An arginine on one of the target's helices stood out at this site, surrounded in the starting model by acidic and hydrophobic side chains from the binder. The target was a bacterial nucleic acid-binding protein, and the binder a 63-residue helical minibinder. All structures and outcomes here were computed predictions, with none checked by experiment.

Target sequence: MPIKHVIINASPLITLYKSKLADLLPQLFGQVNVPPAVWREVTACKDDIAAQSLPQATWANQLETITIDPKVSAWDLGAGESEVLSYALAHSDYTALLDDTAARRCAVSLKIPTLGTGGINVFAKRRGIIPSVAEPIQSLQNAGLWLSESLVQLLKQQAGE

Starting binder: MSLEDRYDRMLMKASFLMNFINDNQGEMSPETVAALIAELKYQFKILDELEEEIEEEEEAAAQ

The two are predicted to dock like this:
């Protein structure tokens, strides 16, 4: 069964738009929930492709006010990450899409399932949506996503067969 | 548990291990990283096998 309920942080959303892979999101997850802090961050710079594209994305559900859980605020994360994690903590059927290491450590401590931008592409490959992860991995790295070299090599080997 | 449920669980385990390697590689010995990479390769092999089983069930049901 695919993951059905997701809430996304700004970093993976911006990175996917810059790498021309944002269309994977509706194909994998259908509707993607975007917290208010994330929406504001993504749309703040009007020259960015993500800022121009997100308001037109019919699959992007702009959420209303999210109450920050004290267990999340203790981690002193960014506003978007705090909203993503607080929402996912309150909704056990949600997966948090985020890339920041501190945010992932918070999620682990609170048992919130997460998926990163690299993982989104692996998921898309295994569901047959894209034929390979090698080209997308390069595009993601060019868009600023950091991936360990050992992991990059493994992912490219899996994609290349 | 259904094949689809087993697949989803294994995919999330693989995603967790990927994140762990990515977040912590600089703090681990090369031998530890290699062991975790080998475990991830094993998890991908399990995913491959489950995908084949799911496809076989779908083909059988279509006949």
């Amino acid at each position: 069964m695919p993951i059905k309920h997701v809430i996304i942080n700004a970093s993976p959303l911006i990175t996917l738009y810059k790498s021309k892979l944002a269309d994977l999101l509706p194909q994998l997850f259908g509707q993607v929930n975007v917290p208010p802090a994330v929406w504001r961050e993504v749309t703040a710079c009007k020259d960015d492709i993500a800022a121009q594209s997100l308001p037109q994305a019919t699959w992007a559900n702009q959420l209303e006010t999210i109450t920050i859980d004290p267990k999340v605020s203790a981690w002193d994360l960014g506003a978007g990450e705090s909203e993503v994690l607080s929402y996912a903590l309150a909704h056990s059927d949600y997966t948090a899409l985020l890339d920041d290491t501190a945010a992932r450590r918070c999620a682990v401590s609170l048992k919130i399932p997460t998926l990163g931008t690299g993982g989104i592409n692996v998921f898309a490959k295994r569901r047959g949506i894209i034929p390979s992860v090698a080209e997308p991995i390069q595009s993601l790295q060019n868009a600023g996503l950091w991936l360990s070299e050992s992991l990059v090599q493994l992912l490219k080997q899996q994609a290349g067969e | 548990m259904s094949l689809e449920d087993r697949y989803d669980r294994m995919l999330m385990k693989a995603s967790f291990l990927m994140n762990f390697i990515n977040d912590n590689q600089g703090e681990m010995s090369p031998e530890t990283v290699a062991a975790l990479i080998a475990e991830l390769k094993y998890q991908f092999k399990i995913l491959d096998e489950l995908e084949e089983e799911i496809e076989e069930e779908e083909e059988a049901a279509a006949q």

Each trial mutated the parent sequence, meaning the best binder up to that point.

## Trial 1: positions 40 and 51

The mutations were L to S at position 40 and E to D at position 51, both in helix 2. L40 had rested against target L154, and E51 had formed a salt bridge with that arginine, R126. When they entered the parent sequence, predicted binding declined. The variant could not be placed reliably, though lost hydrophobic contact and a shorter acidic reach were plausible causes.

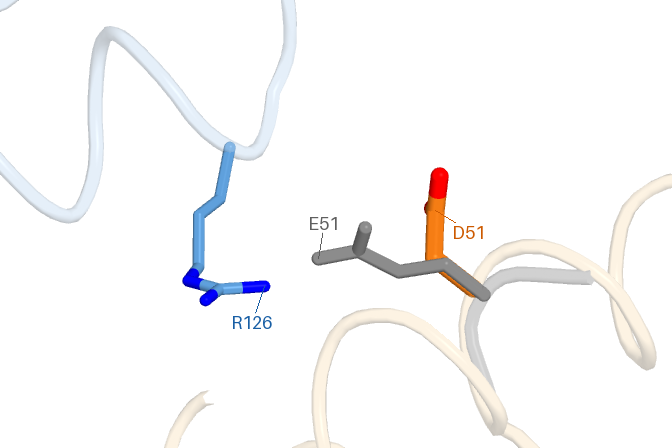
E to D at position 51 near target R126, overlaid on the parent's pose, with the old side chain gray, the new one orange and the target blue. The close-ups each come from a single predicted structure, whose polar contacts are dashed; the text follows the consensus of the predictions, so the two can differ.

## Trial 2: positions 15 and 16

Helix 1 received S to G at position 15 and F to Q at position 16. S15 had grazed target L115, while F16 had leaned on target V108. The modelled association was strongly favored over the parent's, and this variant became the parent sequence.

Q16 and binder N19 both gained hydrogen bonds to the backbone of target T114, in a loop. G15 only brushed target L115 and F123, while binder Y7 and L11 picked up target R126. Glycine may have let the helix settle closer while glutamine satisfied exposed backbone, but neither was tested alone.

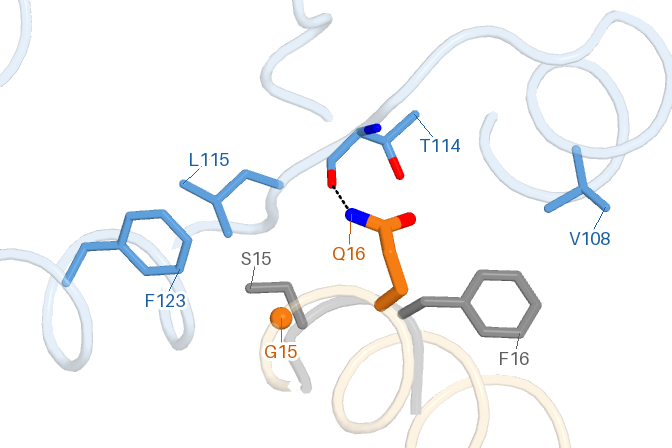
S to G at position 15 and F to Q at position 16, with target V108, T114, L115 and F123.

## Trial 3: positions 16 and 27

Next came Q to E at position 16 and E to K at position 27. Q16 had bonded to the target's T114 backbone, and E27 had paired with target R105. Of the two sequences, the parent was by far the better predicted binder. E16 found no stable partner, and K27 put a positive charge beside R105. Repulsion probably hurt, as might glutamate's inability to donate a hydrogen bond.

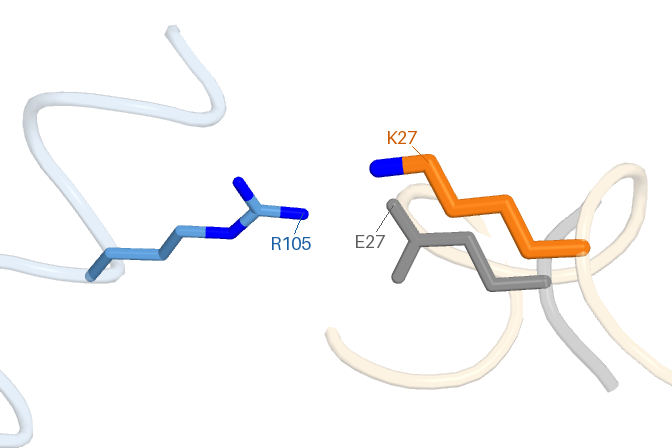
E to K at position 27, beside target R105.

## Trial 4: positions 8 and 11

This trial combined D to E at position 8 with L to H at position 11. D8 had touched target P2 and paired with R127, while L11 had lain against target F123 and R126. Relative to the parent, the pair was predicted to strongly disfavor complex formation. No dependable pose emerged, so a poor fit of polar histidine against F123 remained a guess.

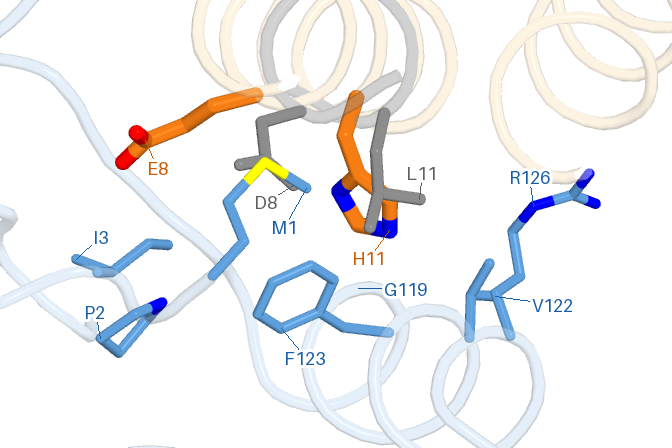
D to E at position 8 and L to H at position 11, with target residues including P2, F123 and R126.

## Trial 5: positions 11 and 37

The mutations were L to S at position 11, which had contacted target F123 and R126, and I to L at position 37, which had contacted target S150 and L154. Together they were a large loss for computed binding. L37 kept the same partners, but S11 retained only F123, and binder Y7 and Q16 lost their bonds to the target backbone. Reduced hydrophobic bulk at position 11 seemed the likelier cause.

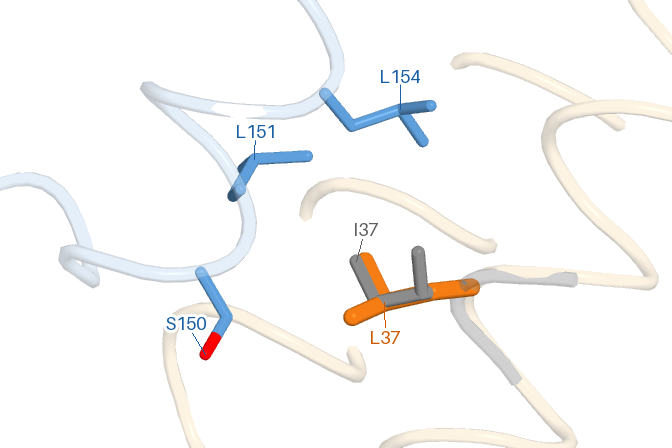
I to L at position 37, with target S150, L151 and L154.

## Trial 6: positions 8 and 16

Here D to M at position 8 accompanied Q to L at position 16. The old residues had supplied a salt bridge to target R127 and a hydrogen bond to target T114, respectively. With both introduced, predicted binding fell sharply. The binder's placement was uncertain, but neither nonpolar replacement could have reproduced those interactions, which may explain the drop.

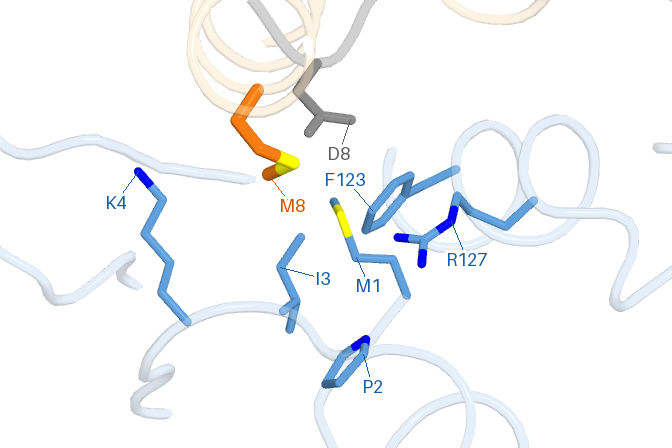
D to M at position 8, with target M1 through K4, F123 and R127.

## Trial 7: positions 7 and 44

This variant carried Y to D at position 7 and F to S at position 44. Y7 had bonded to the target's R126 backbone, and F44 had nestled among target V122, R126, L154, L155 and Q158. Its modelled association was disfavored relative to the parent's.

The binder shifted, with D7 pairing with target R127 and S44 hydrogen bonding to target R126 and the Q157 backbone. These polar gains apparently did not repay the loss of aromatic packing and of the bonds to the target's T114 backbone.

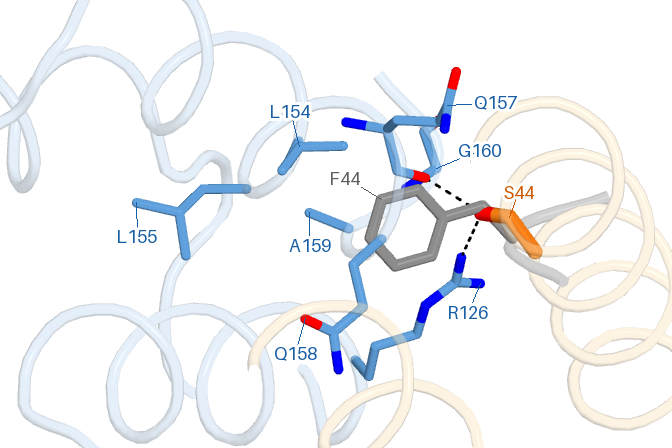
F to S at position 44, with target residues including R126, L154, L155, Q157 and Q158.

## Trial 8: positions 5 and 19

The mutations were D to P at position 5 and N to T at position 19. D5 had scarcely reached target M1, whereas N19 had pressed on target R104 and hydrogen bonded to T114. The parent was predicted to be much the better binder of the two. No trustworthy pose showed why, but proline could have disturbed helix 1, and threonine might have lacked asparagine's reach.

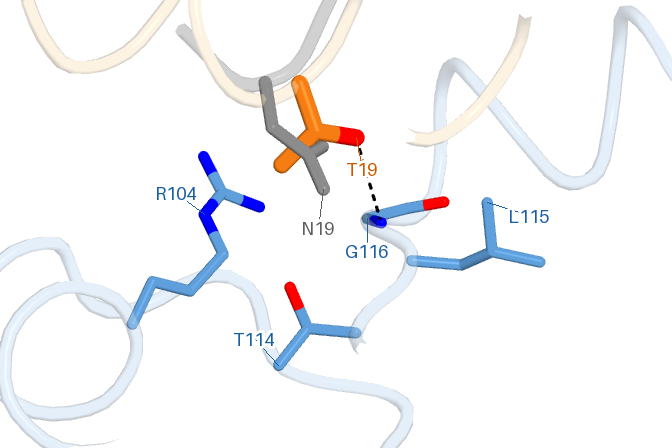
N to T at position 19, with target R104, T114, L115 and G116.

## Trial 9: positions 27 and 48

E to K at position 27 was paired with D to Q at position 48. The original acids had formed salt bridges with target R105 and R126, respectively. In the model, these mutations seemed to heavily disfavor complex formation. The geometry was unresolved, although making the binder less negative opposite arginines offered a reasonable explanation.

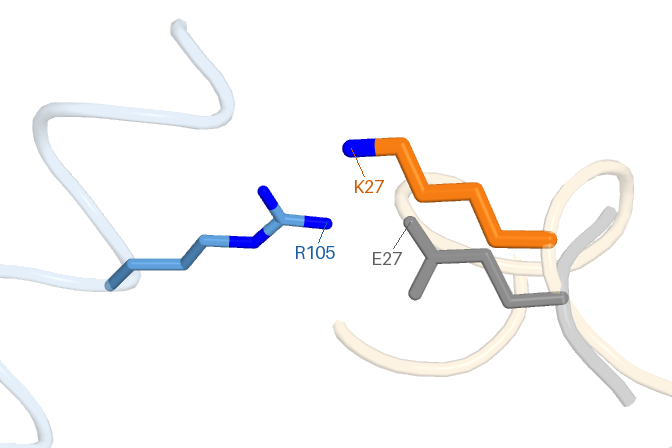
E to K at position 27, with target R105.

## Trial 10: positions 7 and 51

Y to D at position 7 came with E to Q at position 51. Both old residues had engaged target R126, Y7 at its backbone and E51 through a salt bridge. The combination was a loss for predicted binding. D7 again paired with target R127, but Q51 hardly reached R126, and binder F44 lost contact with it. A looser hold on R126 probably outweighed the new pairing.

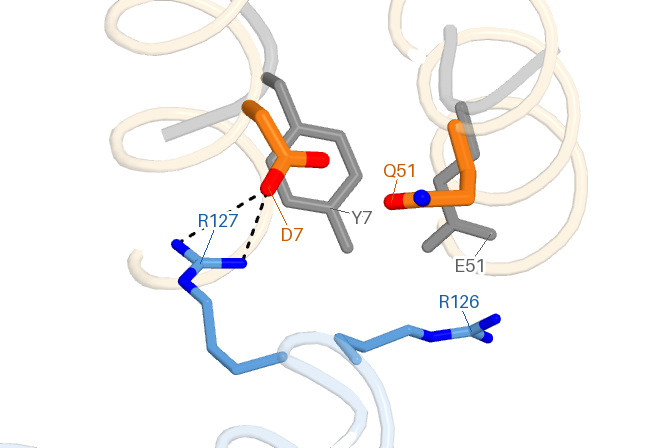
Y to D at position 7 and E to Q at position 51, with target R126 and R127.

## Trial 11: positions 7 and 25

The mutations were Y to H at position 7 and Q to E at position 25. Y7 had bonded to the target's R126 backbone, and Q25 to target S148 and S150. When they were introduced, predicted binding improved, and the variant became the parent sequence.

H7 lay against R126, and E25 kept the bonds to both serines. A carboxylate may have suited these hydroxyls at the start of a target helix, where negative charge is often favorable. The contacts did not settle which mutation helped.

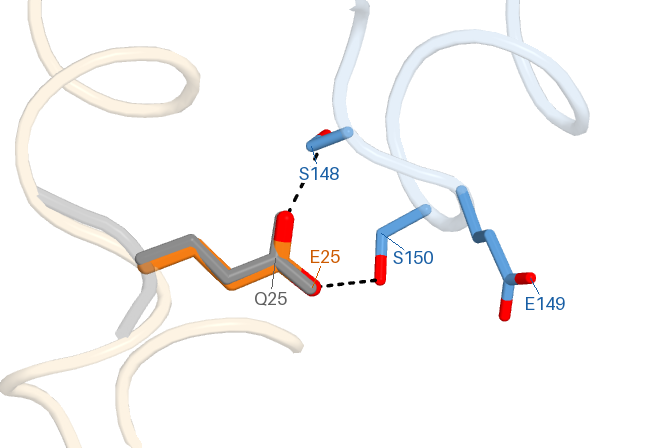
Q to E at position 25, with target S148, E149 and S150.

## Trial 12: positions 37 and 48

Helix 2 received I to Y at position 37 and D to Q at position 48. I37 had touched target S150 and L154, and D48 had paired with target R126. Computed association was strongly disfavored relative to the parent's. Y37 added hydrogen bonds to target S148 and the L151 backbone, but Q48 had no lasting contact, and binder E25 lost target S150. Tyrosine crowding and the missing salt bridge could both have contributed.

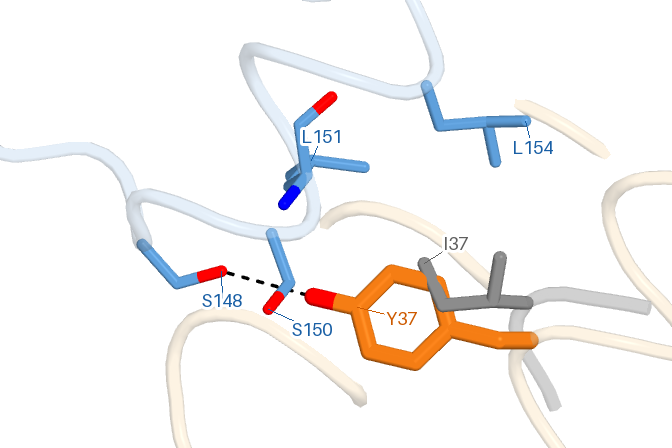
I to Y at position 37, with target S148, S150, L151 and L154.

## Trial 13: positions 24 and 44

This trial combined N to E at position 24 with F to N at position 44. N24 had hydrogen bonded to target R105, and F44 had covered the patch around target V122, L154 and L155. Between parent and variant, the better predicted binder was the parent.

E24 gained a salt bridge to R105 as binder E27 lost its own, suggesting a mere exchange of partners. N44 bonded to target R126 and Q158 but gave up the hydrophobic contacts, a likely cost.

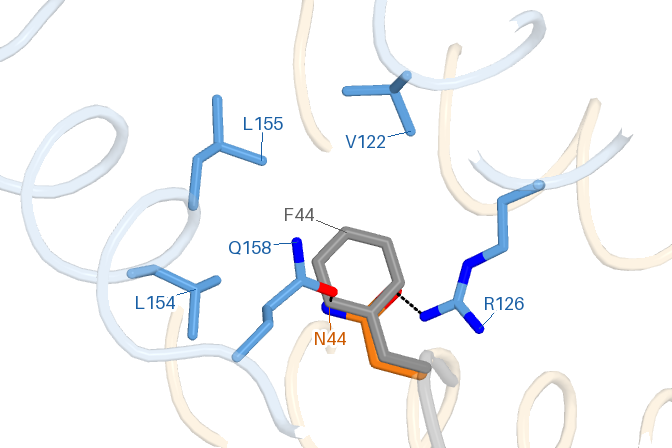
F to N at position 44, with target V122, R126, L154, L155 and Q158.

## Trial 14: positions 25 and 51

The mutations were E to Q at position 25, which had bonded to target S148 and S150, and E to Q at position 51, which had paired with target R126. Relative to the parent, they were predicted to greatly disfavor complex formation. Q25 kept the serine bonds, while Q51 only skimmed R126 and binder H7 lost touch with it. Charge probably mattered at one or both positions.

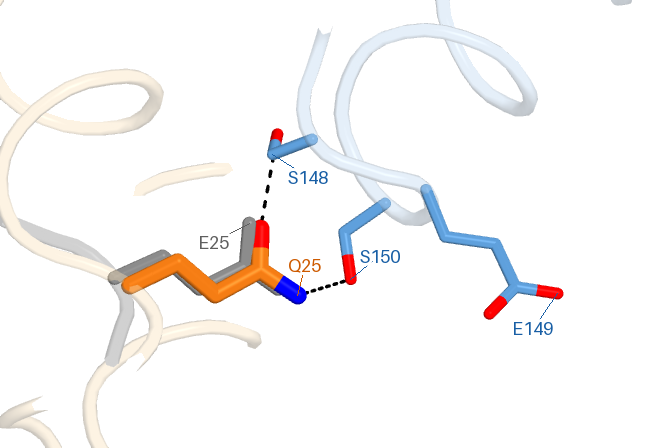
E to Q at position 25, with target S148, E149 and S150.

## Trial 15: positions 23 and 44

D to L at position 23 accompanied F to Y at position 44. D23 had made polar contacts with target T101, R104 and R105, and F44 had occupied the patch around target L154. The pair was a large loss for modelled binding. Y44 kept all of phenylalanine's partners, whereas L23 rested on T101 and R105 without the hydrogen bonds or the R104 salt bridge. That pointed toward position 23, although burying tyrosine's hydroxyl might also have hurt.

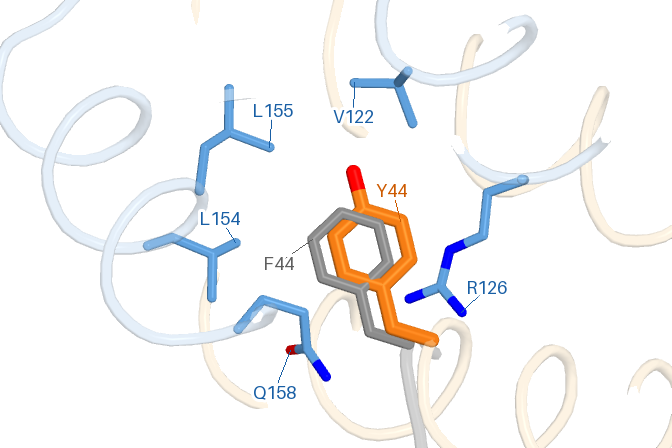
F to Y at position 44, with target V122, R126, L154, L155 and Q158.

## Trial 16: positions 5 and 47

The mutations were D to E at position 5, which had grazed target P2, and L to V at position 47, which had leaned on target R126. Once they were introduced, predicted binding declined. E5 had no consistent partner, and V47 still touched R126, though binder F44 no longer did. The contacts gave no clear explanation, but valine's weaker preference for helices may have played a part.

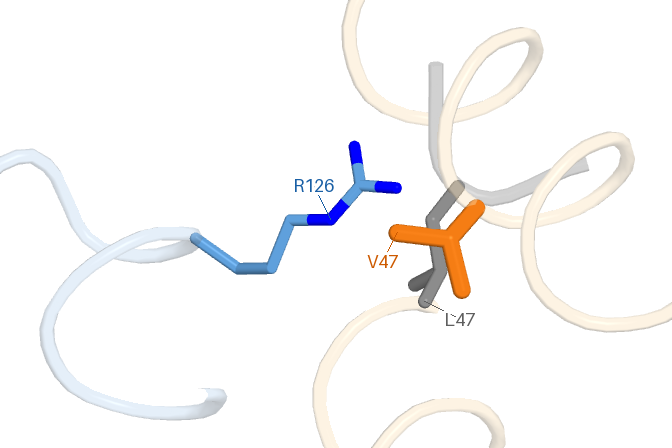
L to V at position 47, beside target R126.

## Trial 17: positions 8 and 11

D to K at position 8 came with L to A at position 11. D8 had contacted target P2 and R127, and L11 target F123 and R126. This variant's predicted association was far less favorable than the parent's. K8 made no stable contact, A11 reached only F123, and binder Q16 lost its bond to target T114. Charge reversal near R127 and reduced packing were both plausible causes.

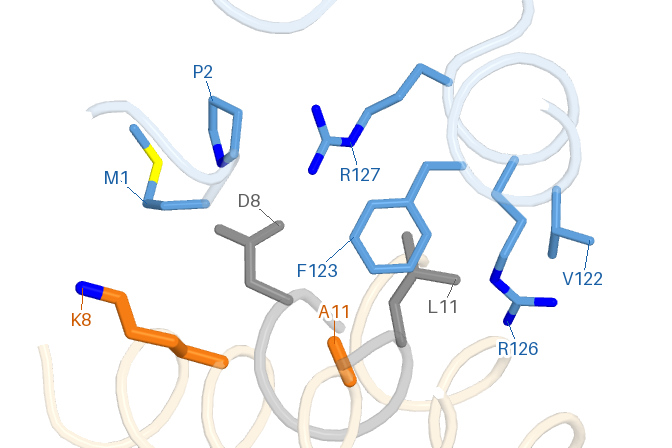
D to K at position 8 and L to A at position 11, with target M1, P2, V122, F123, R126 and R127.

## What the predictions favored

The best design came from trial 11 and was predicted to bind far better than the start. It carried Y to H at position 7, S to G at position 15, F to Q at position 16 and Q to E at position 25.

Final binder: MSLEDRHDRMLMKAGQLMNFINDNEGEMSPETVAALIAELKYQFKILDELEEEIEEEEEAAAQ

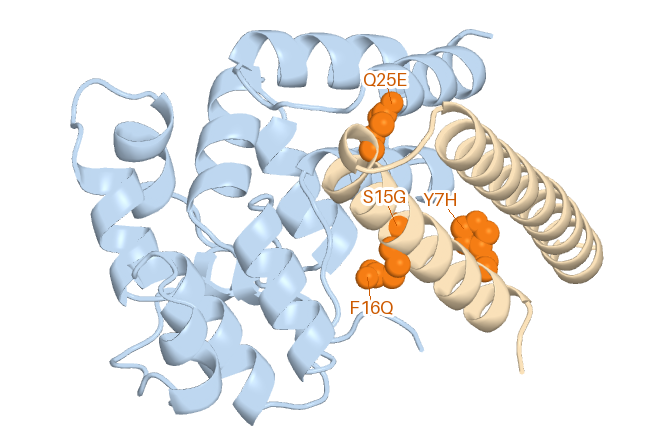
The final complex, with the target pale blue, the binder pale orange and the side chains changed from the start as orange spheres.

Because mutations came in pairs, preferences at single positions remained inferences. The predictions favored acids facing the target's arginines: binder D8 at R127, D23 at R104, E27 at R105, and D48 and E51 at R126. They also favored substantial hydrophobic side chains, with binder L11 on target F123, F44 among target V122, L154 and L155, and I37 and L40 on target L154.

Along the target's loops, the preferred binder offered amides: Q16 and N19 to target T114, with a small G15 alongside, and the never-mutated N22 to the target backbone at W146 and S148. Binder E25 engaged target S148 and S150, and H7 rested on target R126.

The predictions argued against neutralizing or reversing the interface acids, putting small or polar residues at binder positions 11 and 44, and replacing the amides facing target T114. New hydrogen bonds or salt bridges did not rescue variants that gave up these features.